An arginine stands on a helix of the target, region 4 of sigma-70, one turn away from a leucine. Its side chain offers both a positive tip and a long nonpolar stem, and it lies at the heart of the site covered by a 91-residue helical minibinder.

Target sequence: MTIDETRTFLKSYKSMANRVEYINNKMINVKSIRYDDAQRCSYGEPKTQNDYIIMKDEYLSQMQEIKDSIERLSSMTYRNILFYRYIECLSVYDIAEIMDYSPATVRTYILDAVKELSVIM

Starting binder sequence: GAGYTPAVRRRFAEHRRLGQEYSRRYAGDPELSRNLREFLQRLDASDDFYTQSDHPQGIAELLDVFAEMLVAFRRGRVPSRETHDRLDEFD

Structure prediction before any mutation:
């Protein structure tokens, strides 16, 4: 993949995670409404819950693909730093504290790791 | 890549030149010297990384954030955390 495609691929994890959270909230609201409406209304609304389950499963599958791609890196440091940055969505400062690096080193390693990932994908 | 035009390369070089000048100017200030060293390290890493990009507009926006950091250094100030966060969003 190109550098640009690899960045987009990694960044999409947060976007999909946010959409999964939105779907989870909709499922809670739909589930609450269905209980109340089902008691008062005989209309069938079966597709709303199943529709959200299918959408969520698709996002989770794509999110797992991103994780699996990161795991292909041979460097444990690069795997961990990409996981913290793109999967855990930690700030550079949090990663620096966890890994006992300077923020400047973390930023450099993130770029190096993305570059290596682009080569193996 | 096609996005790393001669104009982009010149902007990275100009930013590096200014960062190096400010490093010499503020050599007696430990905080500014440390921040300028880190700035130059990040600039070089970005320069190397973006040589492979096909998207010149994205690189230009990145370089504008680096330019903002250089304005802070010219004024004898450390770039804000907000400016660093904006740059981190490009990665």
């Amino acid at each position: 993949m190109t550098i640009d495609e690899t960045r987009t691929f990694l960044k999409s994890y947060k976007s999909m995670a946010n959409r999964v959270e939105y779907i989870n909230n909709k499922m809670i609201n739909v589930k609450s409404i269905r209980y109340d409406d089902a008691q008062r209304c005989s209309y069938g609304e079966p597709k709303t819950q199943n529709d959200y389950i299918i959408m969520k499963d698709e996002y989770l599958s794509q999110m797992q693909e991103i994780k699996d791609s990161i795991e292909r890196l041979s460097s444990m440091t690069y795997r961990n730093i990409l996981f913290y940055r793109y999967i855990e969505c930690l700030s550079v400062y949090d990663i620096a504290e966890i890994m006992d690096y300077s923020p400047a080193t973390v930023r450099t390693y993130i770029l190096d790791a993305v570059k290596e990932l682009s080569v193996i994908m | 890549g096609a996005g790393y035009t001669p104009a982009v390369r010149r902007r990275f070089a100009e930013h590096r030149r200014l960062g190096q000048e400010y490093s010499r100017r503020y050599a007696g200030d430990p905080e500014l010297s440390r921040n300028l060293r880190e700035f130059l390290q990040r600039l070089d890493a970005s320069d190397d990384f973006y040589t492979q990009s096909d998207h010149p507009q994205g690189i230009a926006e990145l370089l504008d954030v680096f330019a903002e950091m250089l304005v802070a250094f010219r004024r004898g100030r450390v770039p804000s955390r907000e400016t660093h966060d904006r740059l981190d969003e490009f990665d």

All structures and changes in binding described here are computed, and none is measured. Each mutant carries one mutation in the binder and is compared with the parent sequence, meaning the best design up to that point.

## Mutant 1: D91L

For D91L, the predicted call is better binding. The binder's last residue sits in a loop, where the aspartate rests against target L111 and makes a backbone hydrogen bond to target Y86. Leucine reaches both I110 and L111 of the target, and its backbone bonds to target R7 and K11 instead. A nonpolar side chain probably suits this hydrophobic patch better than a carboxylate, which is costly to take out of water. D91L joins the parent sequence.

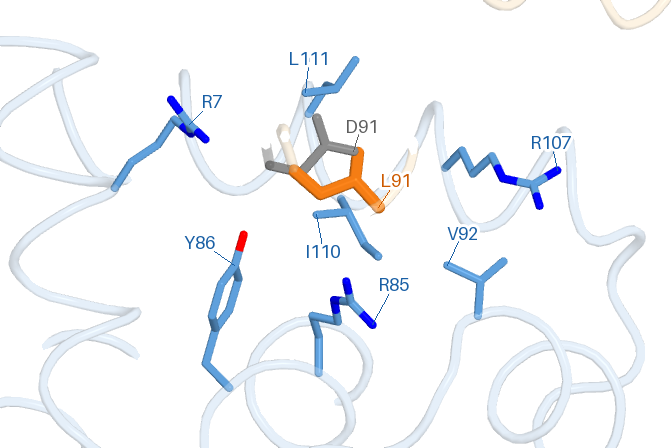
D91L is shown with the old side chain in gray, the new one in orange and target residues in blue, including R7, Y86, I110 and L111. Each close-up shows one of several predicted models, with close polar atoms joined by dashes; the text follows the consensus of the predictions, so the two can differ.

## Mutant 2: S46F

Predicted binding strength for the S46F mutant is lower than for the parent sequence. On binder helix 2, serine only grazes target L111, whereas phenylalanine lies against it. Other contacts shift too: binder Y50 gains a hydrogen bond to target R7, binder L91 meets target R107, and binder H55 trades its packing against target D4 for a backbone hydrogen bond. These changes do not explain the loss. Serine stays.

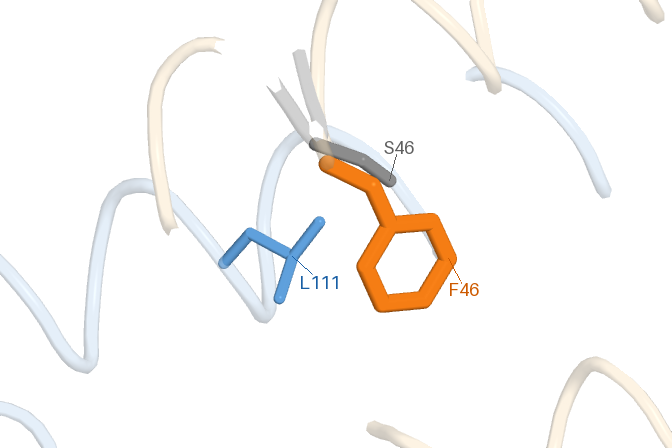
S46F is shown beside target L111.

## Mutant 3: H55D

Against the target, H55D is predicted to make a far better binder. In the loop after binder helix 2, histidine presses against target D4, while the shorter aspartate hardly reaches it. Charge alone would argue against placing one acid near another, so the likelier benefit is the removal of bulk from beside D4. H55D is carried forward with D91L.

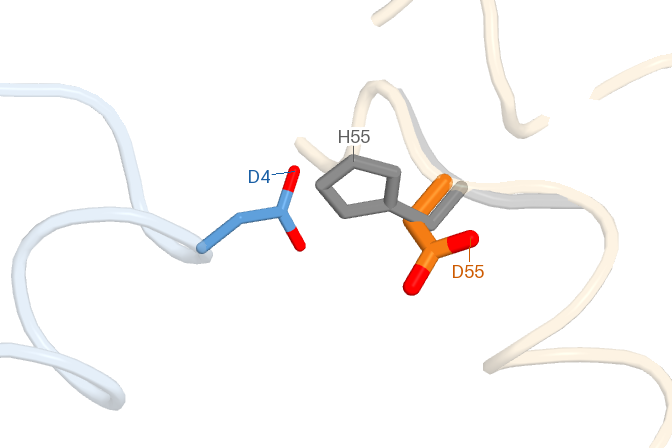
H55D is shown beside target D4.

## Mutant 4: D55E

Modelling D55E suggests much poorer binding to the target. Glutamate keeps the charge of this loop residue but adds a methylene group, enough to restore contact with target D4 and bring the carboxylates close. Crowding and repulsion together plausibly account for the loss. The parent sequence keeps D55.

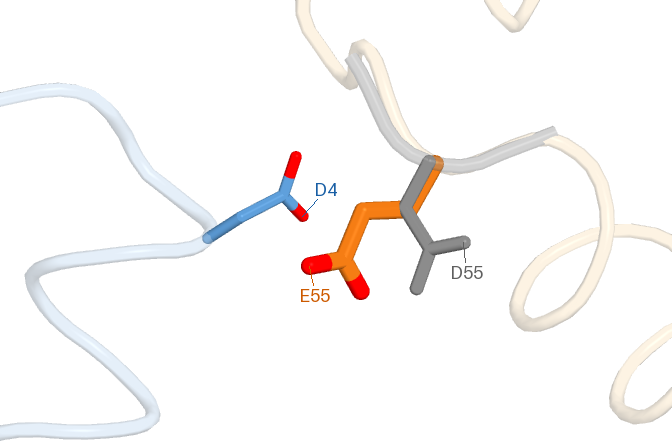
D55E is shown with target D4.

## Mutant 5: S46F

With S46F, now made on a parent sequence containing D55, predicted binding stays put. The ring again settles on target L111, which serine scarcely touches, and binder L91 again gains contact with target R107. This time the loop's contacts with target D4 do not change. The added hydrophobic contact brings no benefit in either background, so S46 remains.

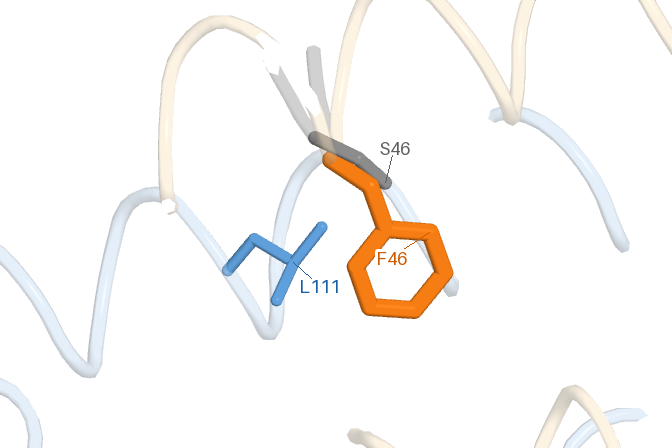
S46F is shown next to target L111.

## Mutant 6: L91E

What L91E produces in the prediction is much weaker binding. The terminal glutamate still touches target L111 but loses the leucine's contact with target I110 and its backbone hydrogen bond to target K11. Binder F90 picks up a backbone bond to that lysine, and binder E89 forms a salt bridge with target R85, without making up the difference. Both acids tried at position 91 fare worse than leucine, which points to a need for nonpolar packing. L91 is retained.

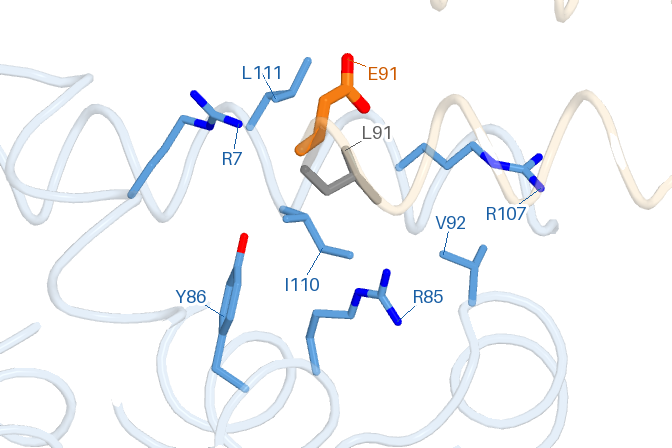
L91E is shown among target residues including Y86, R107, I110 and L111.

## Mutant 7: A45F

The computed call on A45F is far worse binding. The alanine, on binder helix 2, lies just within reach of target T108 and L111. The mutant cannot be placed reliably on the target, so its contacts are unknown. One reasonable guess is that the helices approach too closely here to admit a ring. Alanine is kept.

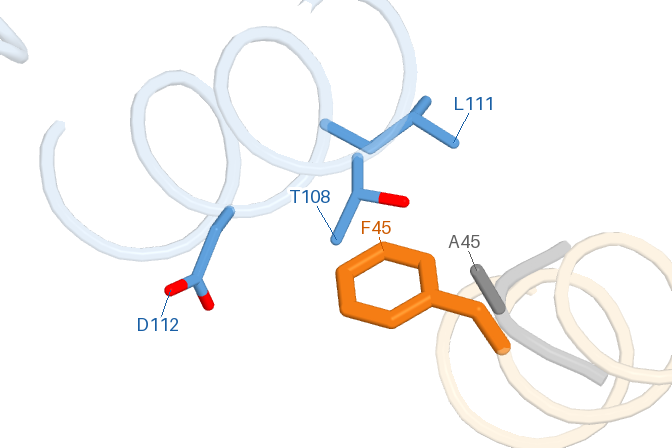
A45F is shown with target T108, L111 and D112.

## Mutant 8: R42D

Modelled binding strength for the R42D mutant is higher than for the parent sequence. The arginine on binder helix 2 lies against target R107, putting positive charges side by side. Aspartate forms a salt bridge with that residue and also touches target A104, so the gain probably comes from turning repulsion into attraction.

Neighbors engage as well. Binder Q41 adds contact with target A104 and a hydrogen bond to target T105, and binder A45 now rests on target T108, although binder L91 loses a backbone bond to target Y86. R42D enters the parent sequence.

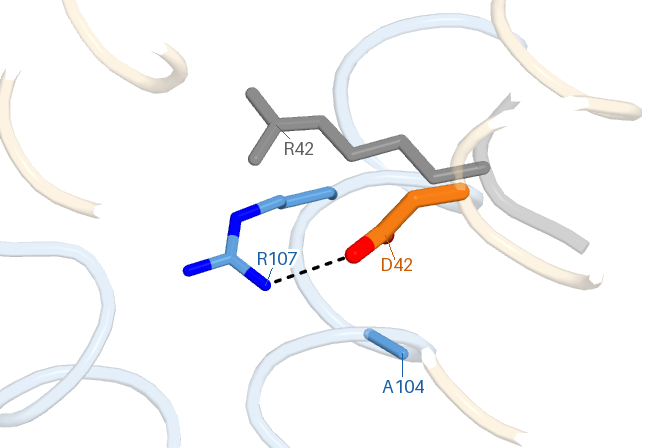
R42D is shown with target A104 and R107.

## Mutant 9: D54H

D54H makes for an essentially unchanged binder in the prediction. The loop aspartate makes a backbone hydrogen bond to target D4 while holding a like charge near it. Histidine preserves the bond, removes the repulsion and adds contact with target T2. Since these apparent gains make no difference, the backbone may matter more here than the side chain. D54 stays.

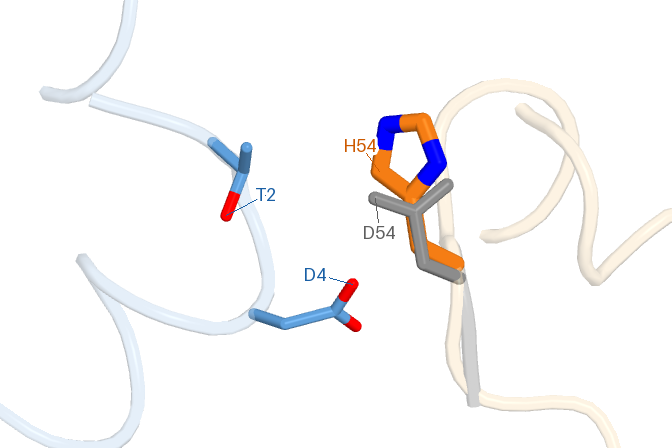
D54H is shown with target T2 and D4.

## Mutant 10: E38D

The calculation for E38D suggests unchanged binding to the target. Either acid on binder helix 2 leans on target A104, and the mutant also brings binder Q52 against target K115. The contact with the alanine seems to tolerate a shorter side chain. The parent sequence retains E38.

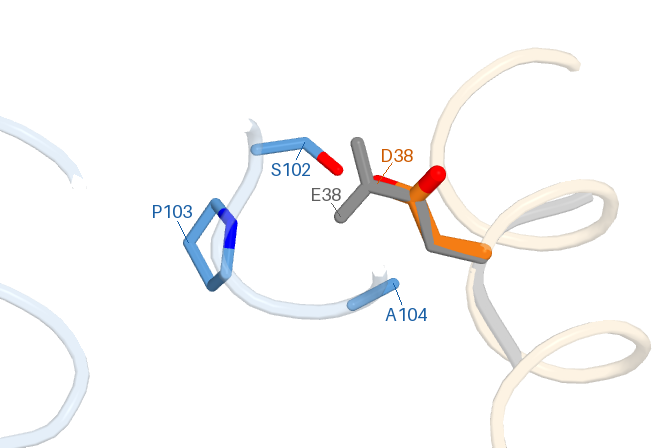
E38D is shown near target S102, P103 and A104.

## Mutant 11: F90Y

With F90Y, expected binding holds steady. This residue on binder helix 4 bonds to target R7 through its backbone, which either aromatic residue can do. Binder H84 gains contact with target Y93, and binder E89 and L91 gain backbone bonds to target R7, with no evident benefit. The mutation is not carried forward.

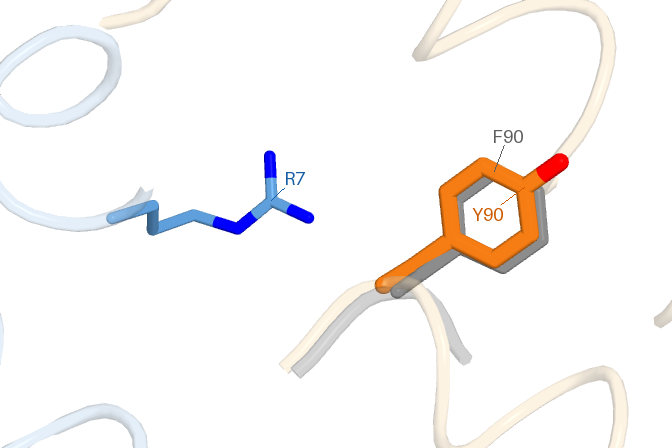
F90Y is shown beside target R7.

## Mutant 12: D55N

What D55N produces is practically unaltered predicted binding. Like aspartate, asparagine stays almost clear of target D4, while elsewhere binder Q52 gains contact with target K115. This swap removes charge at nearly constant size. With the larger histidine and glutamate both faring much worse than aspartate, it suggests that the loop needs a short side chain here more than a negative one. D55 remains.

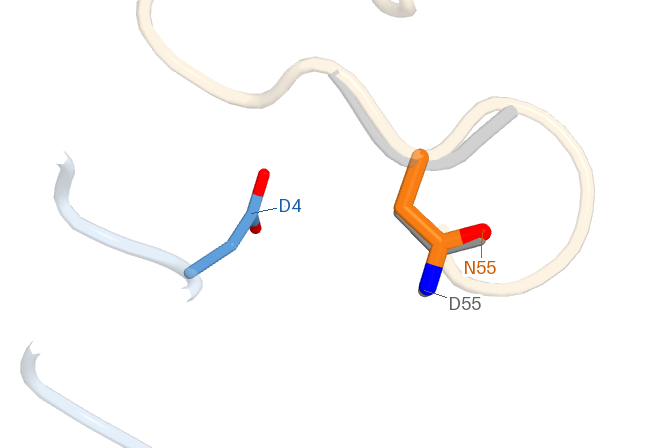
D55N is shown next to target D4.

## Mutant 13: Q41E

For Q41E, the predicted call is no real difference. Glutamine on binder helix 2 touches target A104 and hydrogen bonds to target T105 and T108. Glutamate keeps only the alanine contact. The lost bonds may be worth little overall, as often happens when water can serve as an alternative partner. Q41 is kept.

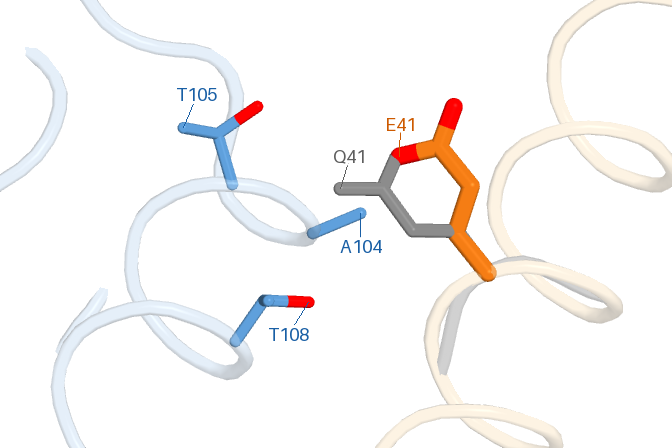
Q41E is shown with target A104, T105 and T108.

## Mutant 14: R81W

Computed binding strength for the R81W mutant seems level with the parent sequence. From binder helix 4, arginine and tryptophan each lie against target Y93. Both have flat groups that can cover an aromatic ring, which may be why they are interchangeable here. Arginine stays.

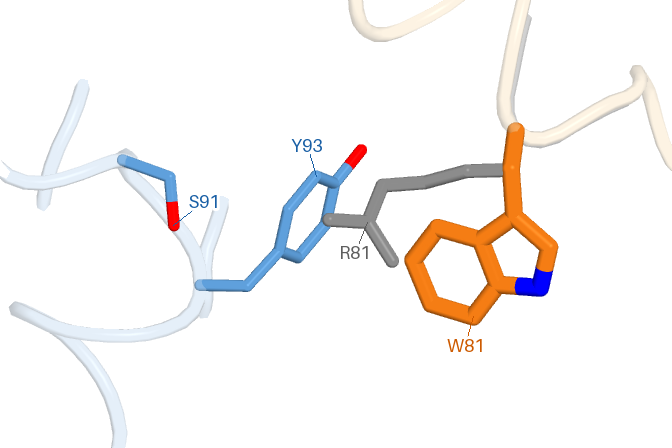
R81W is shown with target S91 and Y93.

## Mutant 15: D48Y

Against the target, D48Y is expected to make about as good a binder as the parent sequence. The aspartate on binder helix 2 forms a salt bridge with target K115 but also sits near the negative target D112. Tyrosine makes no lasting contact with the target. Losing an attraction and a repulsion together may leave the balance where it is. D48 is retained.

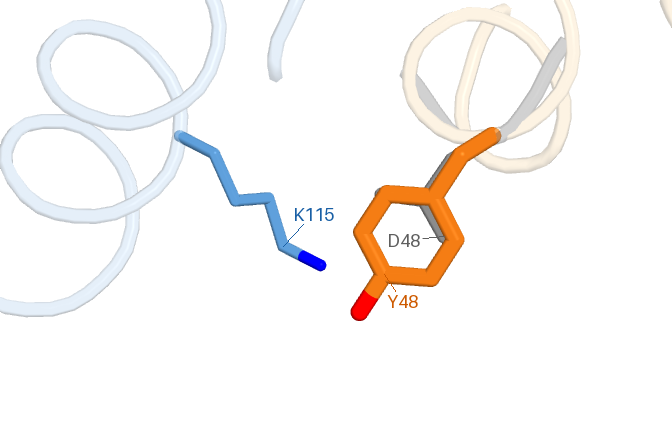
D48Y is shown beside target K115.

## Mutant 16: D85S

Modelling D85S suggests much the same binding. The aspartate on binder helix 4 only brushes target Y93, and serine has no consistent partner on the target, so there appears to be little to lose. The parent sequence keeps D85.

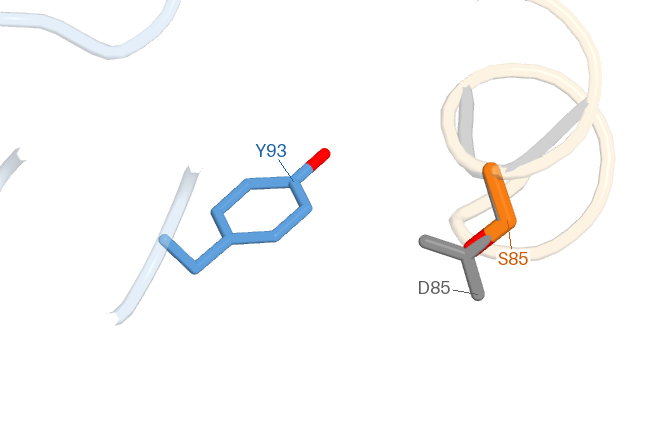
D85S is shown near target Y93.

## Mutant 17: V8S

With V8S, predicted binding stays about where it is. Position 8 lies on binder helix 1, away from the interface, and neither valine nor serine holds a contact with the target. The mutation is not adopted.

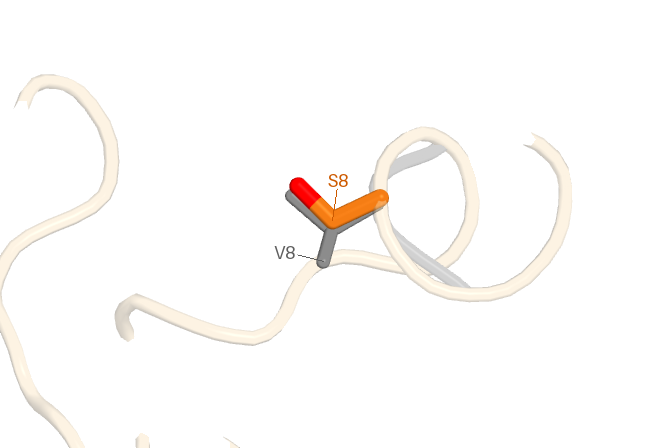
V8S is shown with no target residue close enough to be drawn.

## The resulting binder

The best design overall is R42D+H55D+D91L. It is predicted to bind far better than the starting sequence, and its interface is modelled with confidence.

Final binder sequence: GAGYTPAVRRRFAEHRRLGQEYSRRYAGDPELSRNLREFLQDLDASDDFYTQSDDPQGIAELLDVFAEMLVAFRRGRVPSRETHDRLDEFL

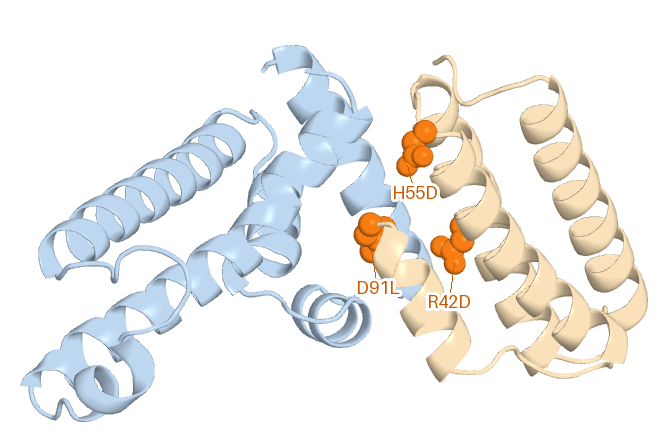
The whole final complex is shown with the target in pale blue, the binder in pale orange and the side chains that differ from the start as orange spheres.

The predictions favor a binder that covers the hydrophobic surface around target L111 and offers acids to target R107. At binder position 91, that means leucine rather than an acid, lying against target R107, I110 and L111. At position 42, it means aspartate rather than arginine. Binder D88 also forms a salt bridge with target R107, and binder F49 nestles among target I3, R7, L111, V114 and K115. Both look central in the model, though neither is tested by mutation. Backbone hydrogen bonds from binder residues 88 to 91 tie the end of the chain to target R7, K11 and R85.

Elsewhere, the predictions favor small side chains: aspartate or asparagine at binder position 55, alanine at 45 and serine at 46. They argue against histidine or glutamate at 55 and phenylalanine at 45, while phenylalanine at 46 is neutral at best. Binder positions 8, 38, 41, 48, 54, 81, 85 and 90 each tolerate the one substitution tried, with no predicted gain.